# Nanobody mutations against a HicA family toxin

Target, a HicA family addiction module toxin from the Terrabacteria group: MPRKYPPLTPDEVVRILRARGFDYDHSRGSHEYYKGTIKGIPRTVTVDVHYGEFDAKMIRFLLDQSGLTREEFYGSTKRTAKKINLRAERYPIPLDEKQG

Starting binder, a 125-residue nanobody: EVQLVESGGGLVQPGGSLRLSCAASGFSFGKLTMSWVRQAPGKGLEWVATIEGEDGKKYYVDSVKGRFTISRDNAKKSLYLQMNSLRAEDTAVYYCARTLPPKPTENVEKLIPHRGQGTLVTVSS

Modelled complex:
């Protein structure tokens, strides 16, 4: 059965973040910090490259940090969208930009 | 702690060959995009080659295409640069680096989250 949060590698996450306009800011140890703006809110996302894969708990934390929904996060690249059976005409898929 | 340690530099004549090695620790080496960058005396950093962690795709700056080969051994957590047909203009300190996965619109990696202390390659008669 497909997982709700299929595992992602650090570079898959970084590609997601870069597709969403995040830029690398700095590192501390194995933690890489990326900054961007999502739905008008400044965000900082931490990617710990010590891990070779991020599990469901780690991915939920990345969603919270980034302000992206599951579909927006995985739907940022064709490769990661495929992991959740999401198909779109273009990537990244549009954000849900309703006023908060 | 992330550590990258380069070795294999030295003095070589034009037309010669060298193989650089980089030992990596403190991160999931095989899943990360890795690069070689270099700095010639009195100049800024120049990107040389990249190997992607997932697909193993390789990219080279035009000036080294056909002469340099980037490779990795994930079991040994090691990155390599085979340099053939060396030229005087290849003289530089070579750094092993964790670099961001390439964007289609970026020609040169601007930000390097982690790099080593470098190994000197001198190409001279």
């Amino acid at each position: 059965m497909p997982r709700k949060y299929p595992p992602l590698t650090p570079d898959e996450v970084v590609r997601i973040l870069r597709a969403r306009g995040f830029d690398y800011d700095h590192s501390r140890g194995s933690h890489e910090y990326y900054k961007g703006t999502i739905k008008g809110i400044p965000r900082t996302v931490t990617v710990d490259v010590h891990y070779g894969e991020f599990d469901a708990k780690m991915i939920r934390f990345l969603l919270d940090q980034s302000g992206l929904t599951r579909e927006e996060f995985y739907g940022s690249t064709k490769r990661t969208a495929k992991k959740i059976n999401l198909r779109a005409e273009r990537y990244p898929i549009p954000l849900d930009e309703k006023q908060g | 702690e992330v550590q990258l340690v380069e070795s294999g530099g030295g003095l070589v004549q034009p037309g010669g060959s060298l193989r650089l090695s980089c030992a990596a620790s403190g991160f999931s080496f095989g899943k990360l995009t890795m690069s070689w960058v270099r700095q010639a005396p009195g100049k800024g950093l120049e990107w040389v080659a990249t190997i992607e962690g997932e697909d193993g795709k390789k990219y080279y700056v035009d000036s080294v295409k056909g002469r340099f080969t980037i490779s990795r051994d994930n079991a040994k957590k090691s990155l390599y640069l085979q340099m053939n047909s060396l030229r005087a203009e290849d003289t530089a300190v070579y750094y092993c680096a964790r670099t961001l996965p390439p964007k289609p619109t970026e020609n040169v990696e601007k930000l390097i989250p982690h790099r080593g202390q470098g190994t000197l390659v001198t190409v001279s008669s």

The site spanned the target's helical residues P10, D11, V14, R15 and R18, strand residues D23, Y24, S27, E32 and Y34, and loop residues T9, G29, S30 and V49 to G52. Numbering is sequential along each chain rather than by an antibody scheme, and all mutations were in the binder. Structures and effects on binding alike were computed, not measured.

## Step 1: E52Y

E52 in CDR2 formed a salt bridge with target R15. With tyrosine swapped in, the design ended up a weaker predicted binder than the start. Y52 only grazed that arginine, and binder E54 lost its hydrogen bond to target T9. The bulky ring may have fitted poorly here.

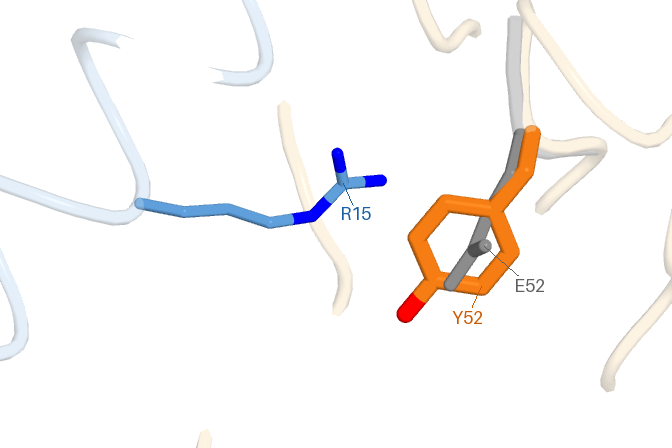
E52Y beside target R15, with the old side chain gray, the new one orange and the target blue. Here and below, any dashes link polar atoms that lie close in one sampled model; only those that persist from model to model count as bonds in the text.

## Step 2: R98Y

R98 in CDR3 formed salt bridges with target D11 and E32. Modeling suggested that, upon R98Y, the binder lost much of its affinity. It could no longer be placed reliably, probably because a neutral ring could not replace a positive charge between these acids.

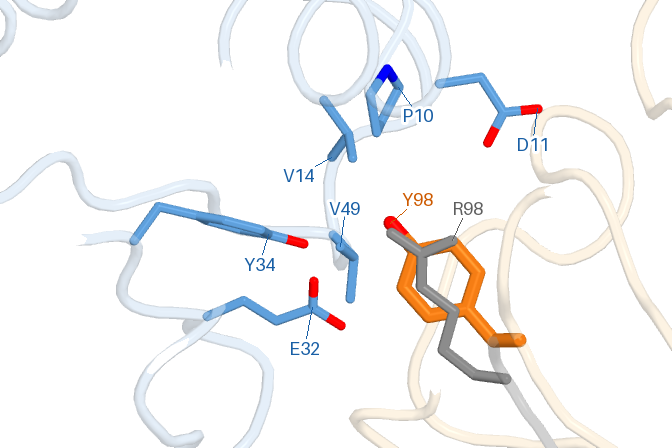
R98Y with target P10, D11, V14, E32, Y34 and V49.

## Step 3: K31N+L32Y+K103H

In CDR1, K31 lay against target G52, and L32 against target P10 and V49. K103 in CDR3 touched target R18 despite their like charges. The modeled complex suggested that these mutations greatly loosened binding versus the start. No dependable binding mode emerged, and no single mutation could be blamed.

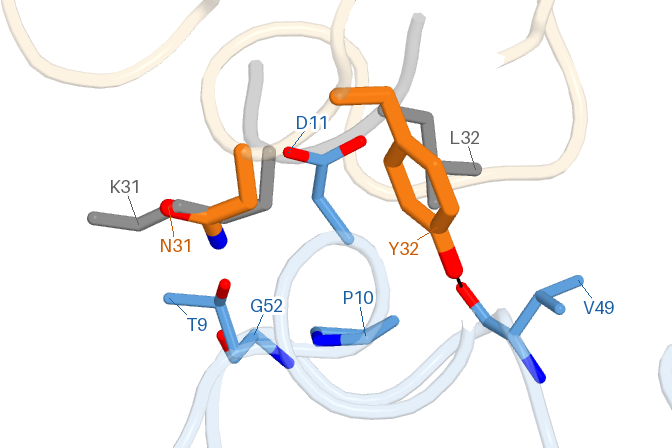
K31N and L32Y with target T9, P10, D11, V49 and G52.

## Step 4: E52L

Leucine replaced E52, the salt-bridge partner of target R15. The variant's affinity was estimated to be close to that of the start, which remained the best design so far. L52 hardly reached the arginine, but binder E54 paired with it, giving up bonds to target T9 and R79. That exchange may have offset the lost bridge.

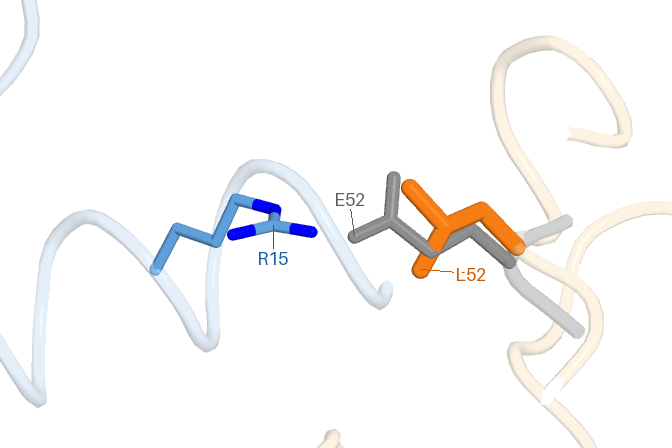
E52L beside target R15.

## Step 5: P113L

P113 in CDR3 rested on target Y24 and E32. Swapping in leucine gave a weaker predicted binder. L113 kept the same partners, while binder E54 lost its hydrogen bond to target T9 and gained a bridge to target R15. The contacts gave no clear explanation, though leucine may have been too long for this spot.

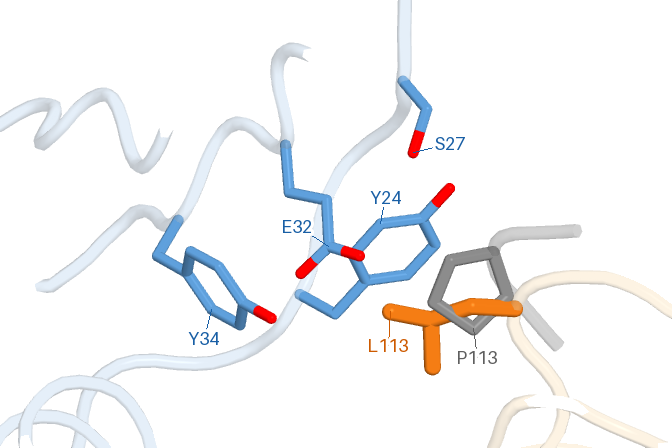
P113L with target Y24, S27, E32 and Y34.

## Step 6: L32Y+L100D+P102W

Binder L32 touched target P10 and V49. In CDR3, L100 lay against target V14 and R18, and P102 brushed the same arginine. Modeling suggested that the binder lost a great deal of affinity, and its position became uncertain. Putting a charge on a hydrophobic contact was one plausible cause, as was the L32Y shared with step 3, but neither was tested alone.

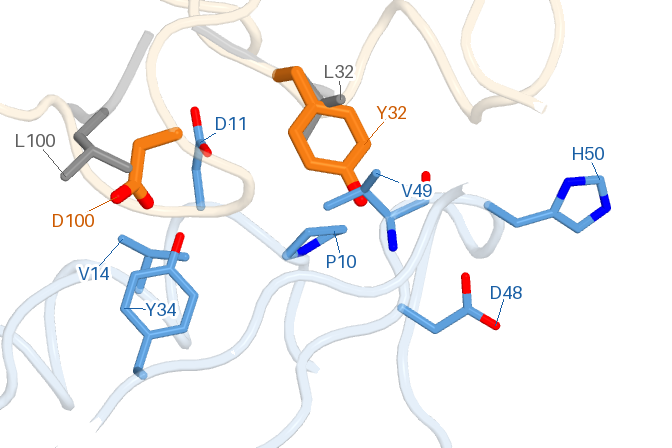
L100D and L32Y, laid onto the earlier design's pose, with target residues including P10, V14, Y34 and V49.

## Step 7: P101E

The backbone of P101 in CDR3 hydrogen-bonded to target R18. The modeled complex suggested that P101E tightened binding versus the start, and the mutation was carried forward. E101 formed a salt bridge with target R18, and binder H114 gained a hydrogen bond to target E32. An acid likely suited this arginine-bearing face of the helix.

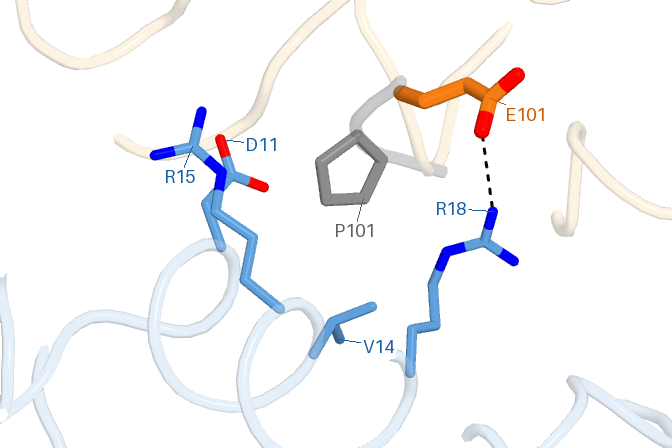
P101E with target D11, V14, R15 and R18.

## Step 8: P113V

Binder P113 still rested on target Y24 and E32, now with a backbone hydrogen bond to the tyrosine. The valine variant's affinity was estimated to be higher than that of the best design so far, so P113V was kept alongside P101E.

V113 retained the packing without that hydrogen bond. Binder K31 gained contact with target P10, and binder G53 a backbone hydrogen bond to target D11, while binder R98 lost its bridge to that aspartate. Compact valine may have fitted where leucine had not, letting the interface resettle.

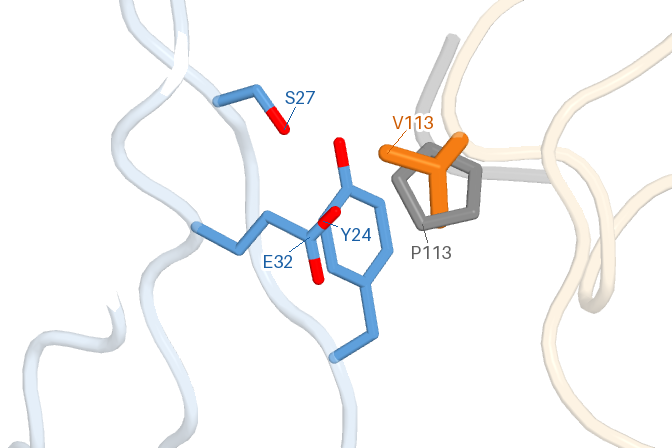
P113V with target Y24, S27 and E32.

## Step 9: T33I+G56D+K57E

T33 in CDR1 hydrogen-bonded to target D11 through side chain and backbone, while G56 and K57 in CDR2 had no lasting target contact. With these swaps, the design ended up a stronger predicted binder, and all three were carried forward.

I33 only skimmed target D11 and R15, the new acids found no steady partner, and binder K103 gained a hydrogen bond to the backbone of target R18. Added negative charge might have favored the target's arginines at a distance, but no mutation could be credited individually.

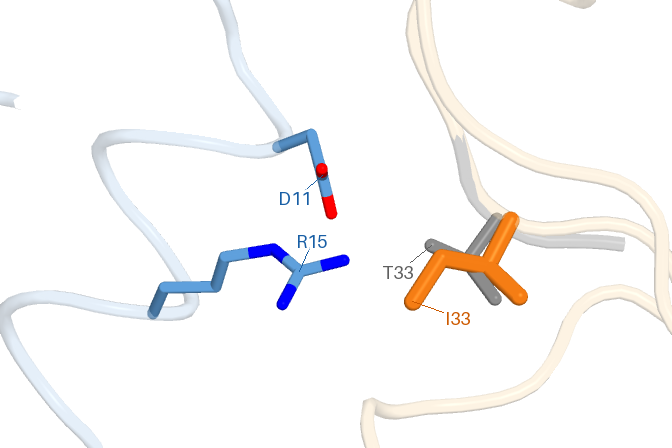
T33I with target D11 and R15.

## Step 10: K31W

Binder K31 now touched target P10 and G52 and shared a backbone hydrogen bond with target D11. Modeling suggested that, upon K31W, affinity fell far below that of the best design so far. W31 lay against target T9, P10 and G52, but the hydrogen bond was gone. Accommodating the large ring may have displaced the CDR1 backbone.

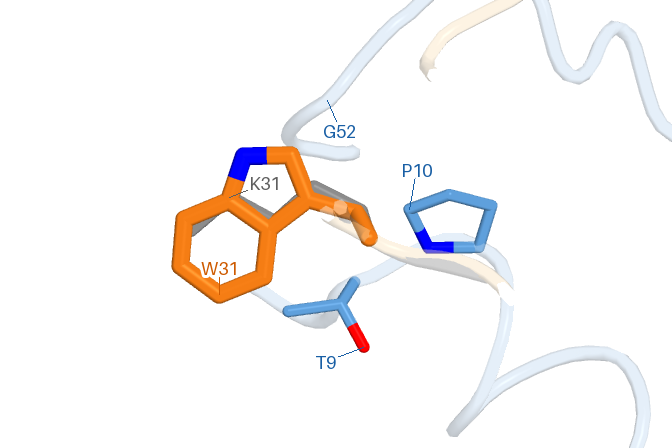
K31W with target T9, P10 and G52.

## Step 11: E101D+V108I+V113P

Binder E101 by now bridged to target R15, with its backbone bonded to target R18. Further along CDR3, V108 had no stable contact and V113 sat on target Y24 and E32. The modeled complex suggested that the combination loosened binding. D101 paired with target R18 instead of R15, and P113 kept valine's partners. The shorter acid and the reversal of step 8 could both have contributed.

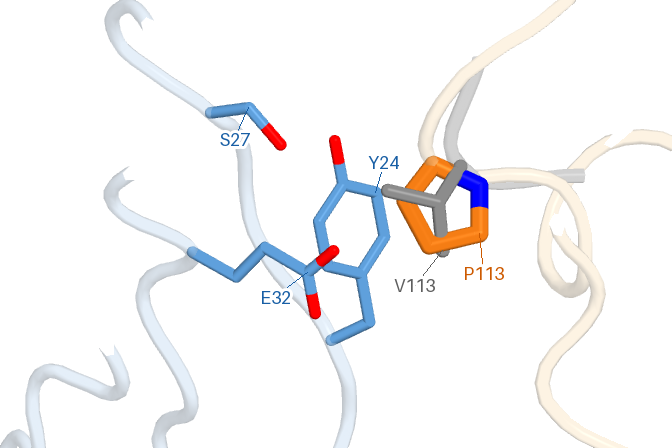
V113P with target Y24, S27 and E32.

## Step 12: L100R

Binder L100 was nestled against target R18, Y24 and Y34. The L100R variant's affinity was estimated to be far lower than that of the best design so far. No trustworthy complex was obtained. A long, positive side chain probably suited neither the aromatic patch nor the neighboring arginine.

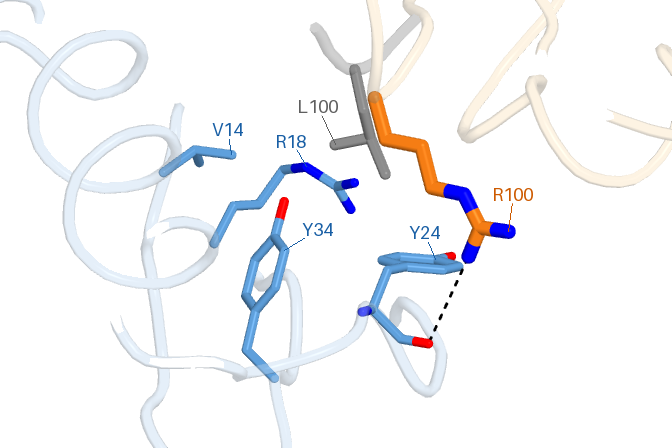
L100R with target V14, R18, Y24 and Y34.

## Step 13: E101Y

Binder E101 lay along target R15 in a salt bridge, and its backbone bonded to target R18. Swapping in tyrosine left a much weaker predicted binder. Y101 preserved the packing and the backbone bond but not the bridge, which pointed to the charge as important. Binder V2 and L100 also lost touch with target S30 and Y24, respectively.

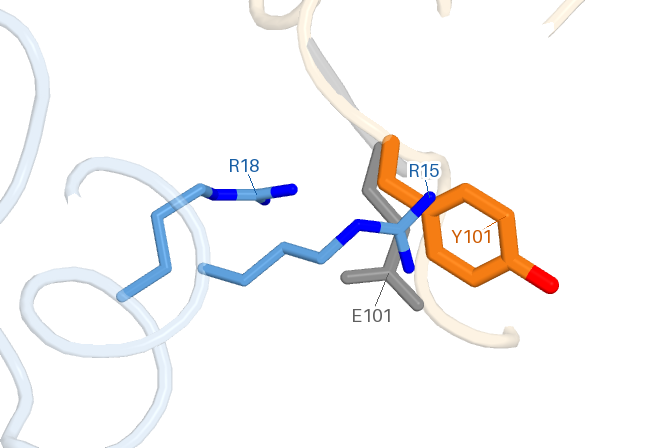
E101Y with target R15 and R18.

## Step 14: L100I

Isoleucine replaced L100, which contacted target R18, Y24 and Y34. Modeling suggested that the binder suffered a large loss of affinity. I100 touched the arginine but neither tyrosine. Hydrophobicity alone was apparently insufficient, and branching nearer the backbone may have kept the side chain from the rings.

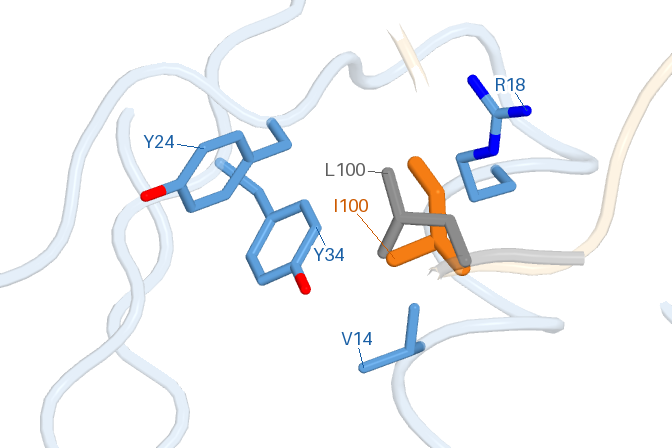
L100I with target V14, R18, Y24 and Y34.

## Step 15: G26L+K103R+V113T

G26 in CDR1 grazed target S30 and H50, binder K103 touched and hydrogen-bonded to target R18, and binder V113 sat on target Y24 and E32. The modeled complex suggested looser binding than in the best design so far.

L26 made no steady contact, R103 behaved like the lysine, and T113 added hydrogen bonds to target Y24, S27 and E32. Binder K31, however, lost its contacts with target P10 and D11. That may have outweighed the new bonds, though the mutations' effects could not be separated.

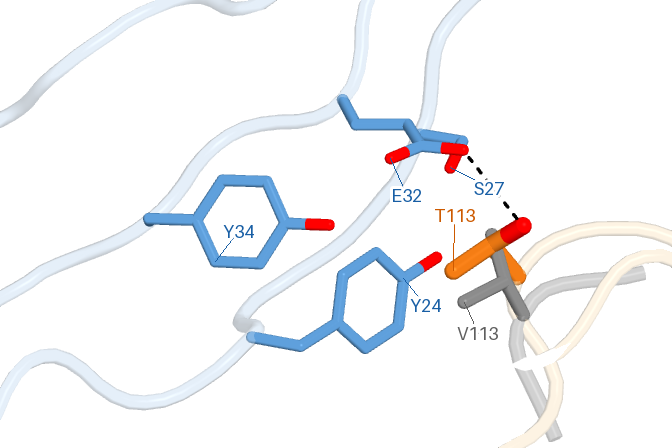
V113T with target Y24, S27, E32 and Y34.

## Step 16: E106S

E106 in CDR3 formed a salt bridge with target R18 while lying near the like charge of target D23. The serine variant's affinity was estimated to be lower than that of the best design so far. S106 had no lasting contact, and binder E101 switched from target R15 to R18. Both glutamates were probably needed to engage both arginines.

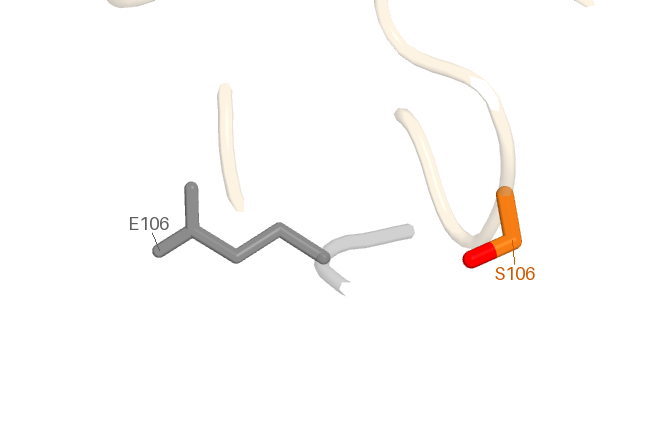
E106S, with the old binder laid onto the new pose and no target residue close enough to draw.

## Final design: T33I+G56D+K57E+P101E+P113V

The step 9 design was the best overall. Its interface was modeled confidently, and it was predicted to bind far better than the start.

Final sequence: EVQLVESGGGLVQPGGSLRLSCAASGFSFGKLIMSWVRQAPGKGLEWVATIEGEDDEKYYVDSVKGRFTISRDNAKKSLYLQMNSLRAEDTAVYYCARTLEPKPTENVEKLIVHRGQGTLVTVSS

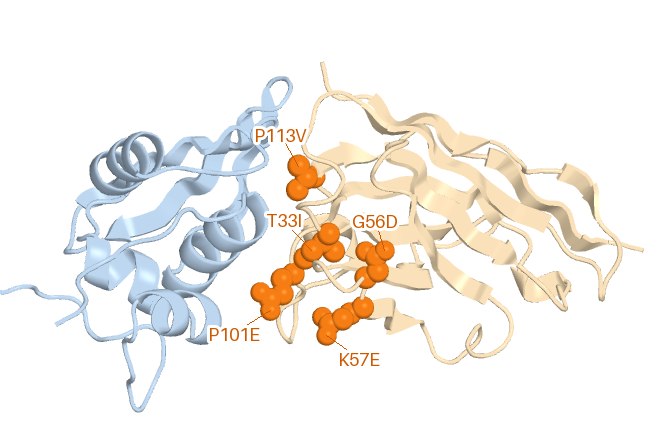
The final complex, with the target pale blue, the binder pale orange and side chains that differ from the start as orange spheres.

## What this target wants from a binder

The predictions favored a CDR3 that complemented the target's charges: glutamates at 101 and 106 for target R15 and R18, and arginine at 98 for target E32. They also favored specific nonpolar shapes, with leucine at 100 against target R18, Y24 and Y34, and valine at 113 against target Y24 and E32. In CDR1, F27, S28, K31 and L32 held the surface around target P10, D11 and V49. Binder I33, D56 and E57 were favored only as a group, and position 52 tolerated leucine in place of glutamate.

The predictions argued against aromatic side chains at binder positions 31, 52, 98 and 101, arginine or isoleucine at 100, leucine at 113, and trading the acid at 106 for serine.